A glutamate near the end of a helix stands out in this site, held by the starting antibody through both side chain and backbone. It belongs to the target, a carrier domain-containing protein from Actinomycetes. All structures and binding effects here are computed, not measured, and may be mistaken.

Target sequence: MTEMIEDTIQEMTIEWATYLLDEPDVTLEDNFVDCGGHSILALRMNRLAKEQWGTEYNLAVLLESDLAAAADDLASRLAR

Starting antibody Fv: VH: QITLKESGPTLVKPTQTLTLTCTVSGFSLSDKAVHWIRQPPGKALEWLGVIYAHGSTEYNAAFMSRLTITKDNSKNQVVLTMNNMDPVDTATYYCARAIRGTYSFDYWGQGTLVTVSS VL: DIQMTQSPSSLSASVGDRVTITCKASQDILIDVAWYQQKPGKAPKLLIYDASNRATGVPDRFSGSGYGTDFTFTISSLQPEDIATYFCQQDFSLPLTFGQGTKLEIK

This is the structural model for those sequences.
Amino acid sequence: MTEMIEDTIQEMTIEWATYLLDEPDVTLEDNFVDCGGHSILALRMNRLAKEQWGTEYNLAVLLESDLAAAADDLASRLAR
Amino acid sequence: QITLKESGPTLVKPTQTLTLTCTVSGFSLSDKAVHWIRQPPGKALEWLGVIYAHGSTEYNAAFMSRLTITKDNSKNQVVLTMNNMDPVDTATYYCARAIRGTYSFDYWGQGTLVTVSS
Amino acid sequence: DIQMTQSPSSLSASVGDRVTITCKASQDILIDVAWYQQKPGKAPKLLIYDASNRATGVPDRFSGSGYGTDFTFTISSLQPEDIATYFCQQDFSLPLTFGQGTKLEIK
């Protein structure tokens, strides 16, 4: 149950990053900023997450770490 | 084709409860938030609240004591309930959805005018 | 709450004129502004989002610009069918708020 939700969050994180960055080759190992992201687009990521899950990414993790870490952090806060 | 349509009573007496239903088509309520927005005659639009895909809600603080938004994903219905109606609540009520990742509304219902009077 | 102040409140222009409407936010909202057209008895129609992006199917004569607090909406060559009220919306934070509108007339 938790593993399937965590996988879904990772898949949607990739989908949203691909959409916002207009970059077809985004992977979980990529950093959002390295792919062209910035604070405005990070806030857009959070609107997508809020709409789907009711929870937002940690912006520091989203900007500073890879997308896997950002998705995993969101998943851990959603599970609480 | 994406559509939203408001339905419910068009005349309500002061102190009564308004219940409006937004019926959606062409998208899933499990994927998209739906907002309620009203427009008093000749005045600016007022945002009332939102129900998110996940089912959580947020309300404009000006209305939150008497406003409830619920939904039934299987029926494609979002329901606005507003208690203790007053003549100042006379307005056209809209449901709307936004462009992905924004609060910019690219799809609106046709709106329903609700008149509050004795 | 973020206040959106529109100028002018009404405007009269001739077919073919360039029309400019401005909106000022009471705080920095980055690019989080939308512009709508509303004709009497109709729901609003989204024209511009994210300050400058045209919504699907919106003609090229409609454009927007701005960053921070000052935003501009432009119709490059006014057409007869553009008679409407136009208003801005901040989509930066809840509660969402709308400008009071600019009534555009042609003559």

Numbering is sequential along each chain. Binder residues are marked HC (heavy chain) or LC (light chain), and unmarked residues, like that glutamate, E51, are the target's. Each step mutates the parent, the best design so far.

## Step 1: LC 50 and 91

Problem: Are D to N at LC position 50 and D to E at LC position 91 likely to hurt binding?

Solution: No, predicted binding is about the same, and the parent stays. LC N50 trades a salt bridge to R44 for a hydrogen bond, and LC E91 only grazes R47. New HC packing on E51, Q52 and G54 may compensate.

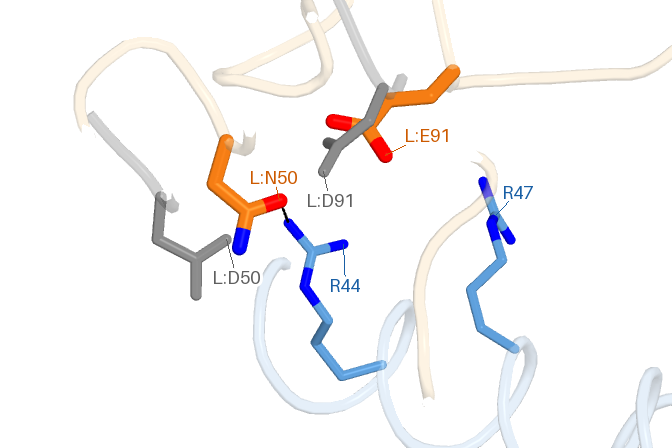
LC D to N at 50 and D to E at 91 near R44 and R47, with old side chains gray, new ones orange and target residues blue. Here and below, any dashes link polar atoms that lie close in one sampled model; the text counts only contacts that most of the models share.

## Step 2: HC 53

Problem: Does A to V at HC position 53 tighten or loosen binding?

Solution: Predicted binding is far tighter, making this the parent. HC V53 keeps the backbone hydrogen bond with E51 and adds packing against E51 and Q52, while HC H54 gains a backbone bond with Q52. The branched side chain probably seats the loop better on the helix end, outweighing a lost salt bridge between LC D91 and R47.

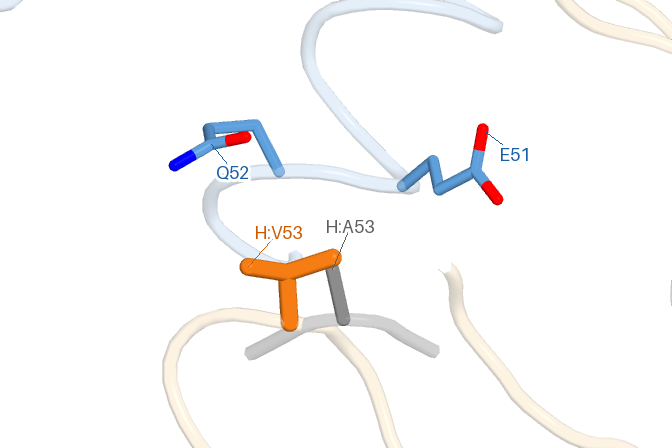
HC A to V at 53, beside E51 and Q52.

## Step 3: HC 53 and 103

Problem: Before ordering V to A at HC position 53 with Y to F at HC position 103, should we expect harm?

Solution: Yes, predicted binding suffers, so the parent stays. HC A53 keeps its backbone bond but stops packing on E51, whereas HC F103 rests on R47 as tyrosine does. Given step 2, losing valine is the likelier cause.

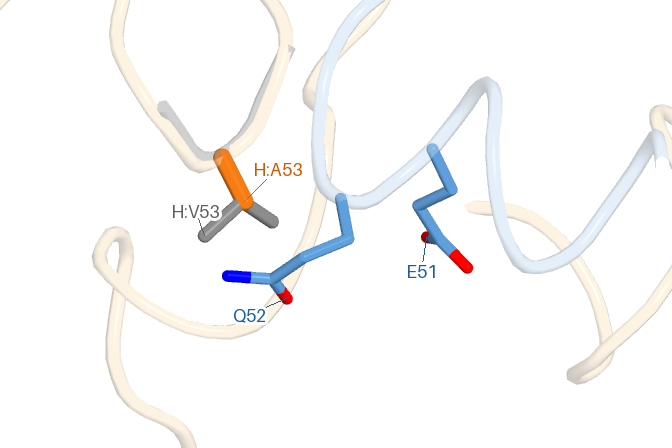
HC V to A at 53, beside E51 and Q52.

## Step 4: HC 32 and 103

Problem: Explain what K to R at HC position 32 and Y to W at HC position 103 do.

Solution: They leave predicted binding essentially unchanged, and neither is kept. HC R32 preserves the E51 salt bridge, though not lysine's packing, and HC W103 still lies against R47. A positive charge and an aromatic ring seem to suffice.

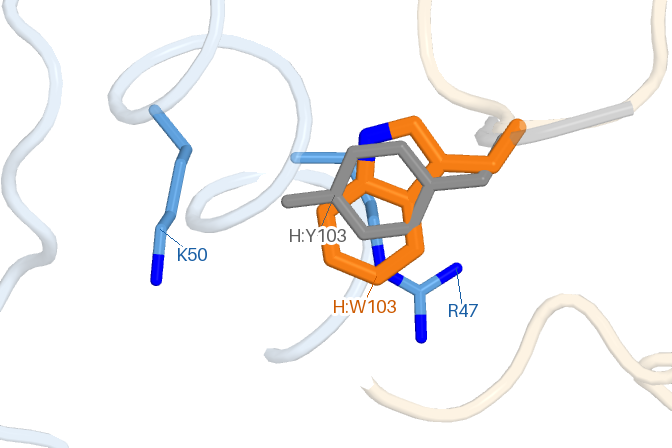
HC Y to W at 103, with R47 and K50.

## Step 5: HC 54 and 58

Problem: Describe binding after H to N at HC position 54 and E to D at HC position 58.

Solution: It is predicted to be tighter, and both mutations carry forward. HC N54 retains histidine's contacts and adds a hydrogen bond to the W53 backbone, while HC D58 still pairs with K50. An amide suits exposed backbone, but its contribution is not isolated.

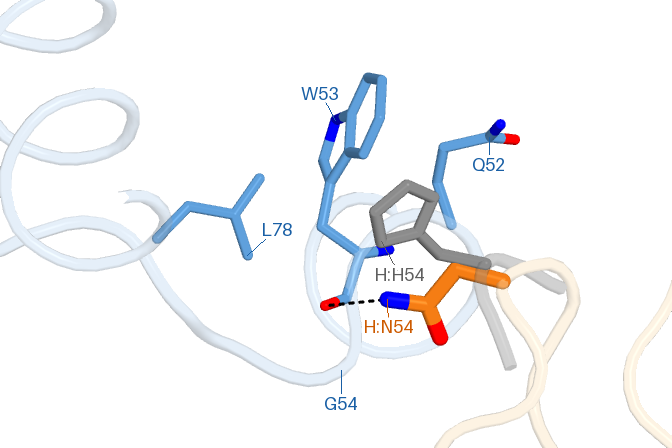
HC H to N at 54, with Q52, W53, G54 and L78.

## Step 6: HC 54 and 100

Problem: Are N to D at HC position 54 and R to P at HC position 100 likely to hurt?

Solution: Yes, predicted binding is far weaker, and the parent stays. HC D54 loses the hydrogen bonds to Q52 and W53, perhaps because its carboxylate cannot donate one. HC P100 still meets Y19 but gives up the E15 salt bridge and L48 packing. Either mutation could be responsible.

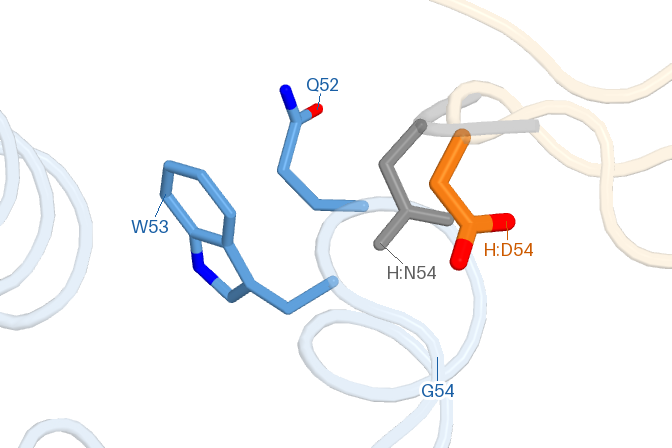
HC N to D at 54, with Q52, W53 and G54.

## Step 7: HC 101 and LC 32

Problem: Do G to A at HC position 101 and D to E at LC position 32 tighten or loosen binding?

Solution: They tighten it in the prediction, giving a new parent. HC A101 presses against R44 and L48, which glycine only skims. The longer LC E32 packs against L43 and keeps the salt bridge to R44, though not to R47. Both plausibly fill spare room.

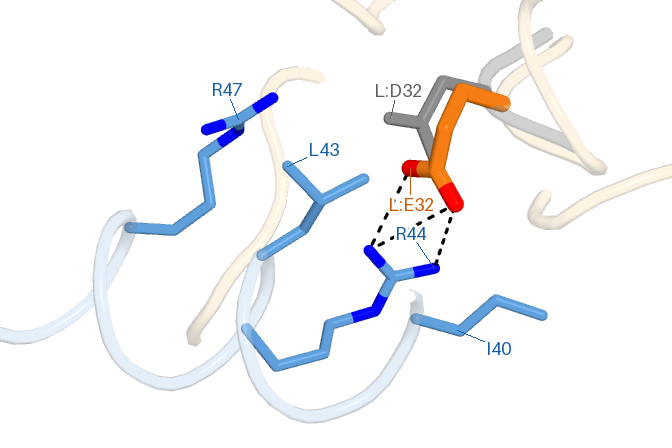
LC D to E at 32, with I40, L43, R44 and R47.

## Step 8: HC 33

Problem: Before A to H at HC position 33 goes on the order sheet, does it hurt binding?

Solution: Yes, predicted binding suffers greatly, and the mutation is dropped. HC A33 sits against E51 and hydrogen bonds to it through the backbone. The variant cannot be placed reliably on the target, so crowding by the ring is only an inference.

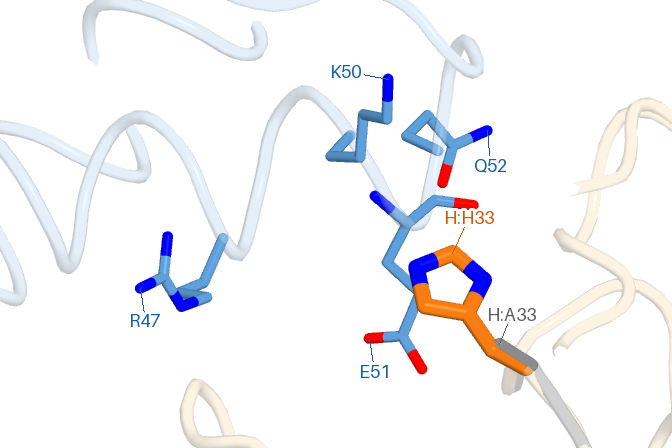
HC A to H at 33, laid onto the parent's pose near R47, K50, E51 and Q52.

## Step 9: HC 54 and LC 32

Problem: Explain what N to S at HC position 54 and E to Y at LC position 32 do.

Solution: They impair predicted binding, so the parent stays. HC S54 keeps the W53 contacts and adds a backbone bond with Q52. LC Y32 spreads across I40, L43 and R44 but loses the R44 salt bridge, which LC D91 picks up. With so much gained, the contacts do not explain the decline.

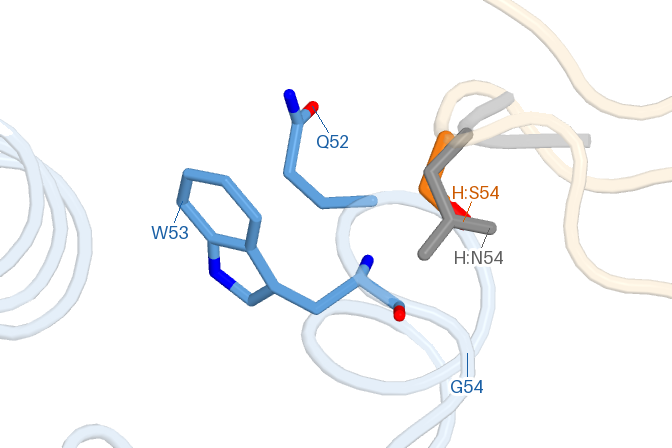
HC N to S at 54, with Q52, W53 and G54.

## Step 10: HC 103 and LC 91

Problem: Describe binding after Y to T at HC position 103 and D to G at LC position 91.

Solution: It is predicted to be far weaker, and neither is kept. R47 loses both the HC tyrosine's packing and the LC 91 backbone bond. The binder shifts, and E51 loses its bonds to HC K32 and HC A33. Support around R47 may therefore position the whole interface.

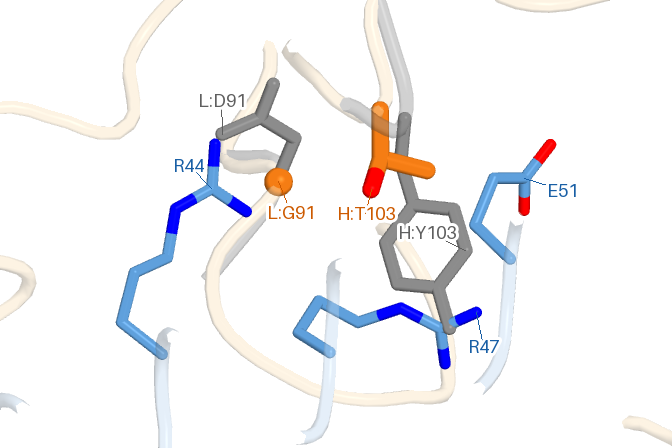
HC Y to T at 103 and LC D to G at 91 near R44, R47 and E51, with the parent laid onto the new pose.

## Step 11: HC 52 and 101

Problem: Are Y to D at HC position 52 and A to W at HC position 101 likely to hurt?

Solution: Yes, the predicted loss is large, and the parent stays. In the parent, HC Y52 covers K50, E51 and G54, and HC A101 fits against R44 and L48. No trustworthy arrangement emerges for the variant. Aspartate may repel E51, tryptophan may be too large, or both.

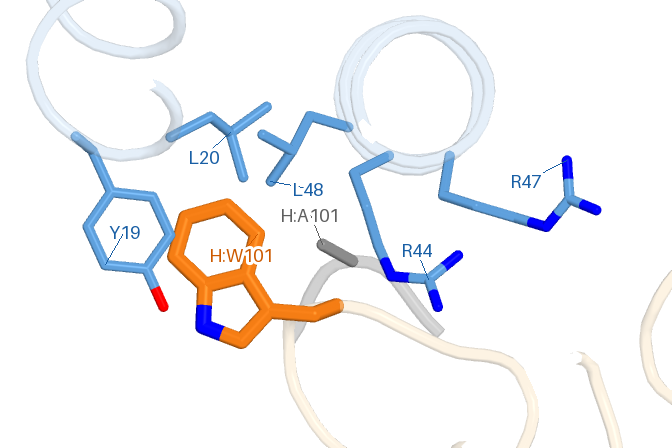
HC A to W at 101, laid onto the parent's pose near Y19, L20, R44, R47 and L48.

## Step 12: HC 53 and 54

Problem: Do V to Q at HC position 53 and N to L at HC position 54 tighten or loosen binding?

Solution: Predicted binding is far looser, so both are dropped. HC Q53 reproduces valine's contacts, but nonpolar HC L54 touches W53 without hydrogen bonding to its backbone. HC R100 also loses its E15 salt bridge and Y19 packing. The missing polar contacts may matter, though neither mutation is tested alone.

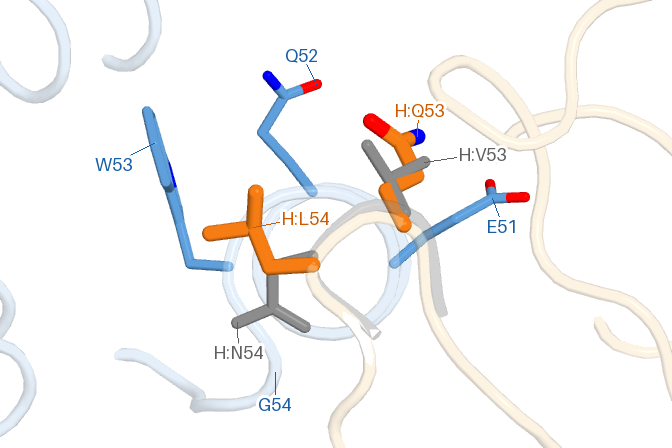
HC V to Q at 53 and N to L at 54, with E51, Q52, W53 and G54.

## Step 13: HC 101 and LC 30

Problem: Before ordering A to V at HC position 101 with L to I at LC position 30, should we expect harm?

Solution: Yes, modelled binding suffers, and the parent stays. HC V101 meets R44 and L48 as alanine does, and LC I30 packs more closely on I40, but LC F92 comes away from L43. Valine may be too bulky, although the contacts leave the cause unclear.

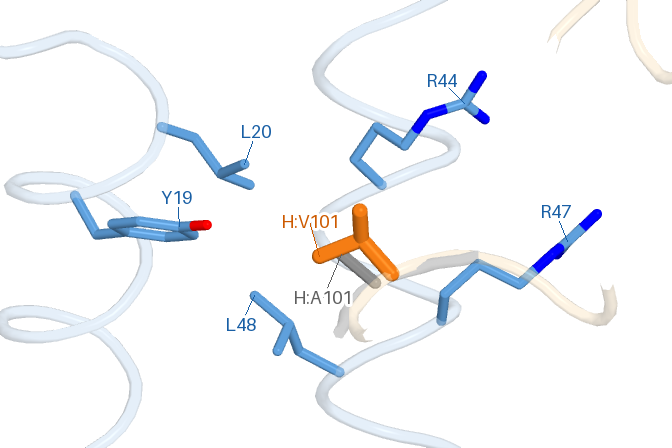
HC A to V at 101, with Y19, L20, R44, R47 and L48.

## Step 14: LC 91

Problem: Explain what D to Q at LC position 91 does.

Solution: It leaves predicted binding about the same and is not kept. LC Q91 retains the backbone hydrogen bond to R47, suggesting that charge here is dispensable. The salt bridge between HC R100 and E15 also disappears without evident cost.

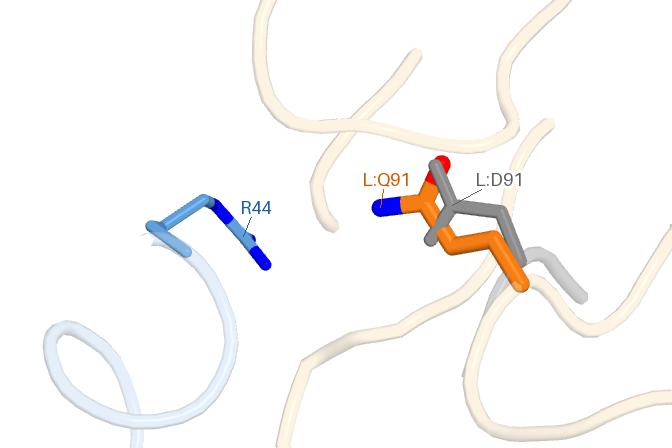
LC D to Q at 91, near R44.

## Step 15: HC 58 and LC 31

Problem: Describe binding after D to E at HC position 58 and I to W at LC position 31.

Solution: It is computed to be far weaker, so the parent stays. HC E58 still pairs with K50, and LC W31 still touches I40. However, HC A101 stops packing against R44, as do LC E32 and LC F92 against L43. The large indole may wedge the surfaces apart.

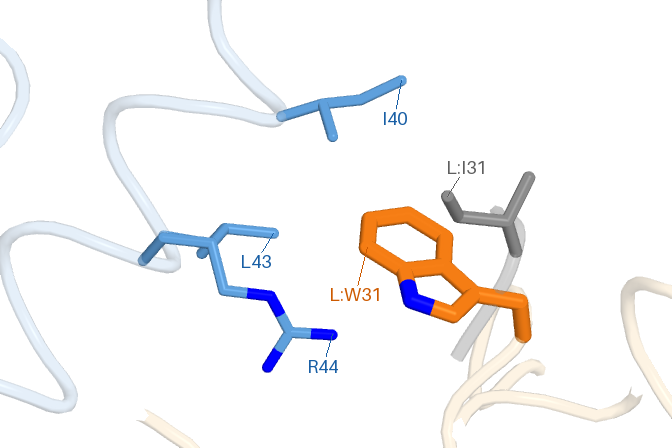
LC I to W at 31, with I40, L43 and R44.

## Step 16: HC 58 and LC 92

Problem: Are D to E at HC position 58 and F to Y at LC position 92 likely to hurt?

Solution: No, predicted binding is about the same, and the parent stays. HC E58 keeps the K50 salt bridge, and LC Y92 keeps the L43 packing and backbone bond to R47. Tolerance of HC E58 here points to tryptophan as the trouble in step 15.

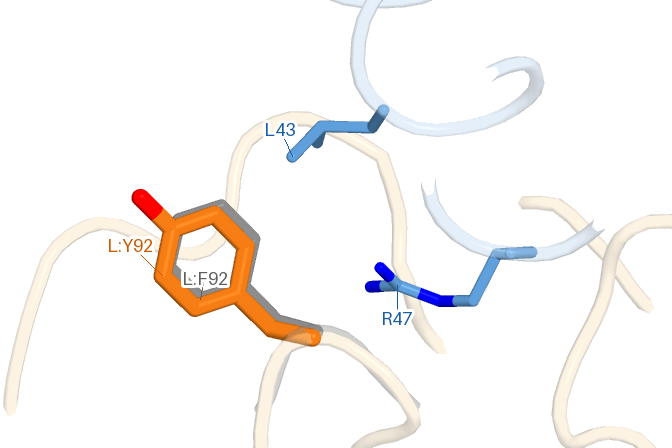
LC F to Y at 92, with L43 and R47.

## What the predictions favor

The best design comes from step 7 and is predicted to bind far better than the start. It carries HC V53, HC N54, HC D58, HC A101 and LC E32.

Final sequence: VH: QITLKESGPTLVKPTQTLTLTCTVSGFSLSDKAVHWIRQPPGKALEWLGVIYVNGSTDYNAAFMSRLTITKDNSKNQVVLTMNNMDPVDTATYYCARAIRATYSFDYWGQGTLVTVSS VL: DIQMTQSPSSLSASVGDRVTITCKASQDILIEVAWYQQKPGKAPKLLIYDASNRATGVPDRFSGSGYGTDFTFTISSLQPEDIATYFCQQDFSLPLTFGQGTKLEIK

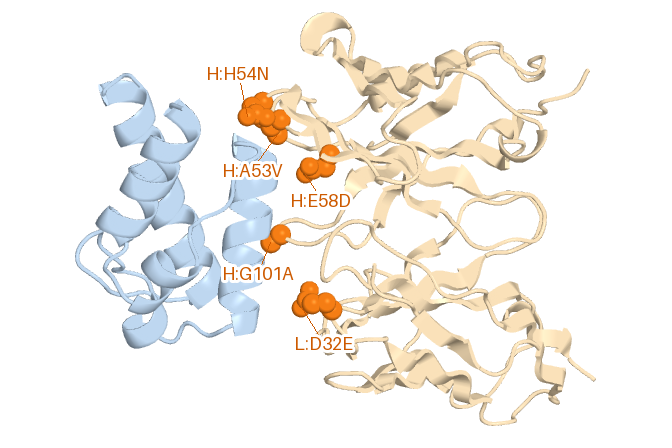
The final complex, with the target pale blue, the binder pale orange and side chains that differ from the start as orange spheres.

Around E51, the predictions favor a positive charge at HC 32, a small residue at HC 33 and, most clearly, valine at HC 53. Paired mutations also point to tyrosine at HC 52, asparagine at HC 54 for the W53 backbone, and either acid at HC 58 for K50.

Along the helix from I40 to L48, they favor aromatics at HC 103 and LC 92, alanine at HC 101, isoleucine at LC 31 and glutamate at LC 32, with HC R100 reaching across to E15 and Y19. Charge at LC 50 and LC 91 appears less important.

The predictions discourage bulk at HC 33 and probably at HC 101 and LC 31. They also disfavor shrinking HC 103 and LC 91 together, and every tested combination that replaces HC N54.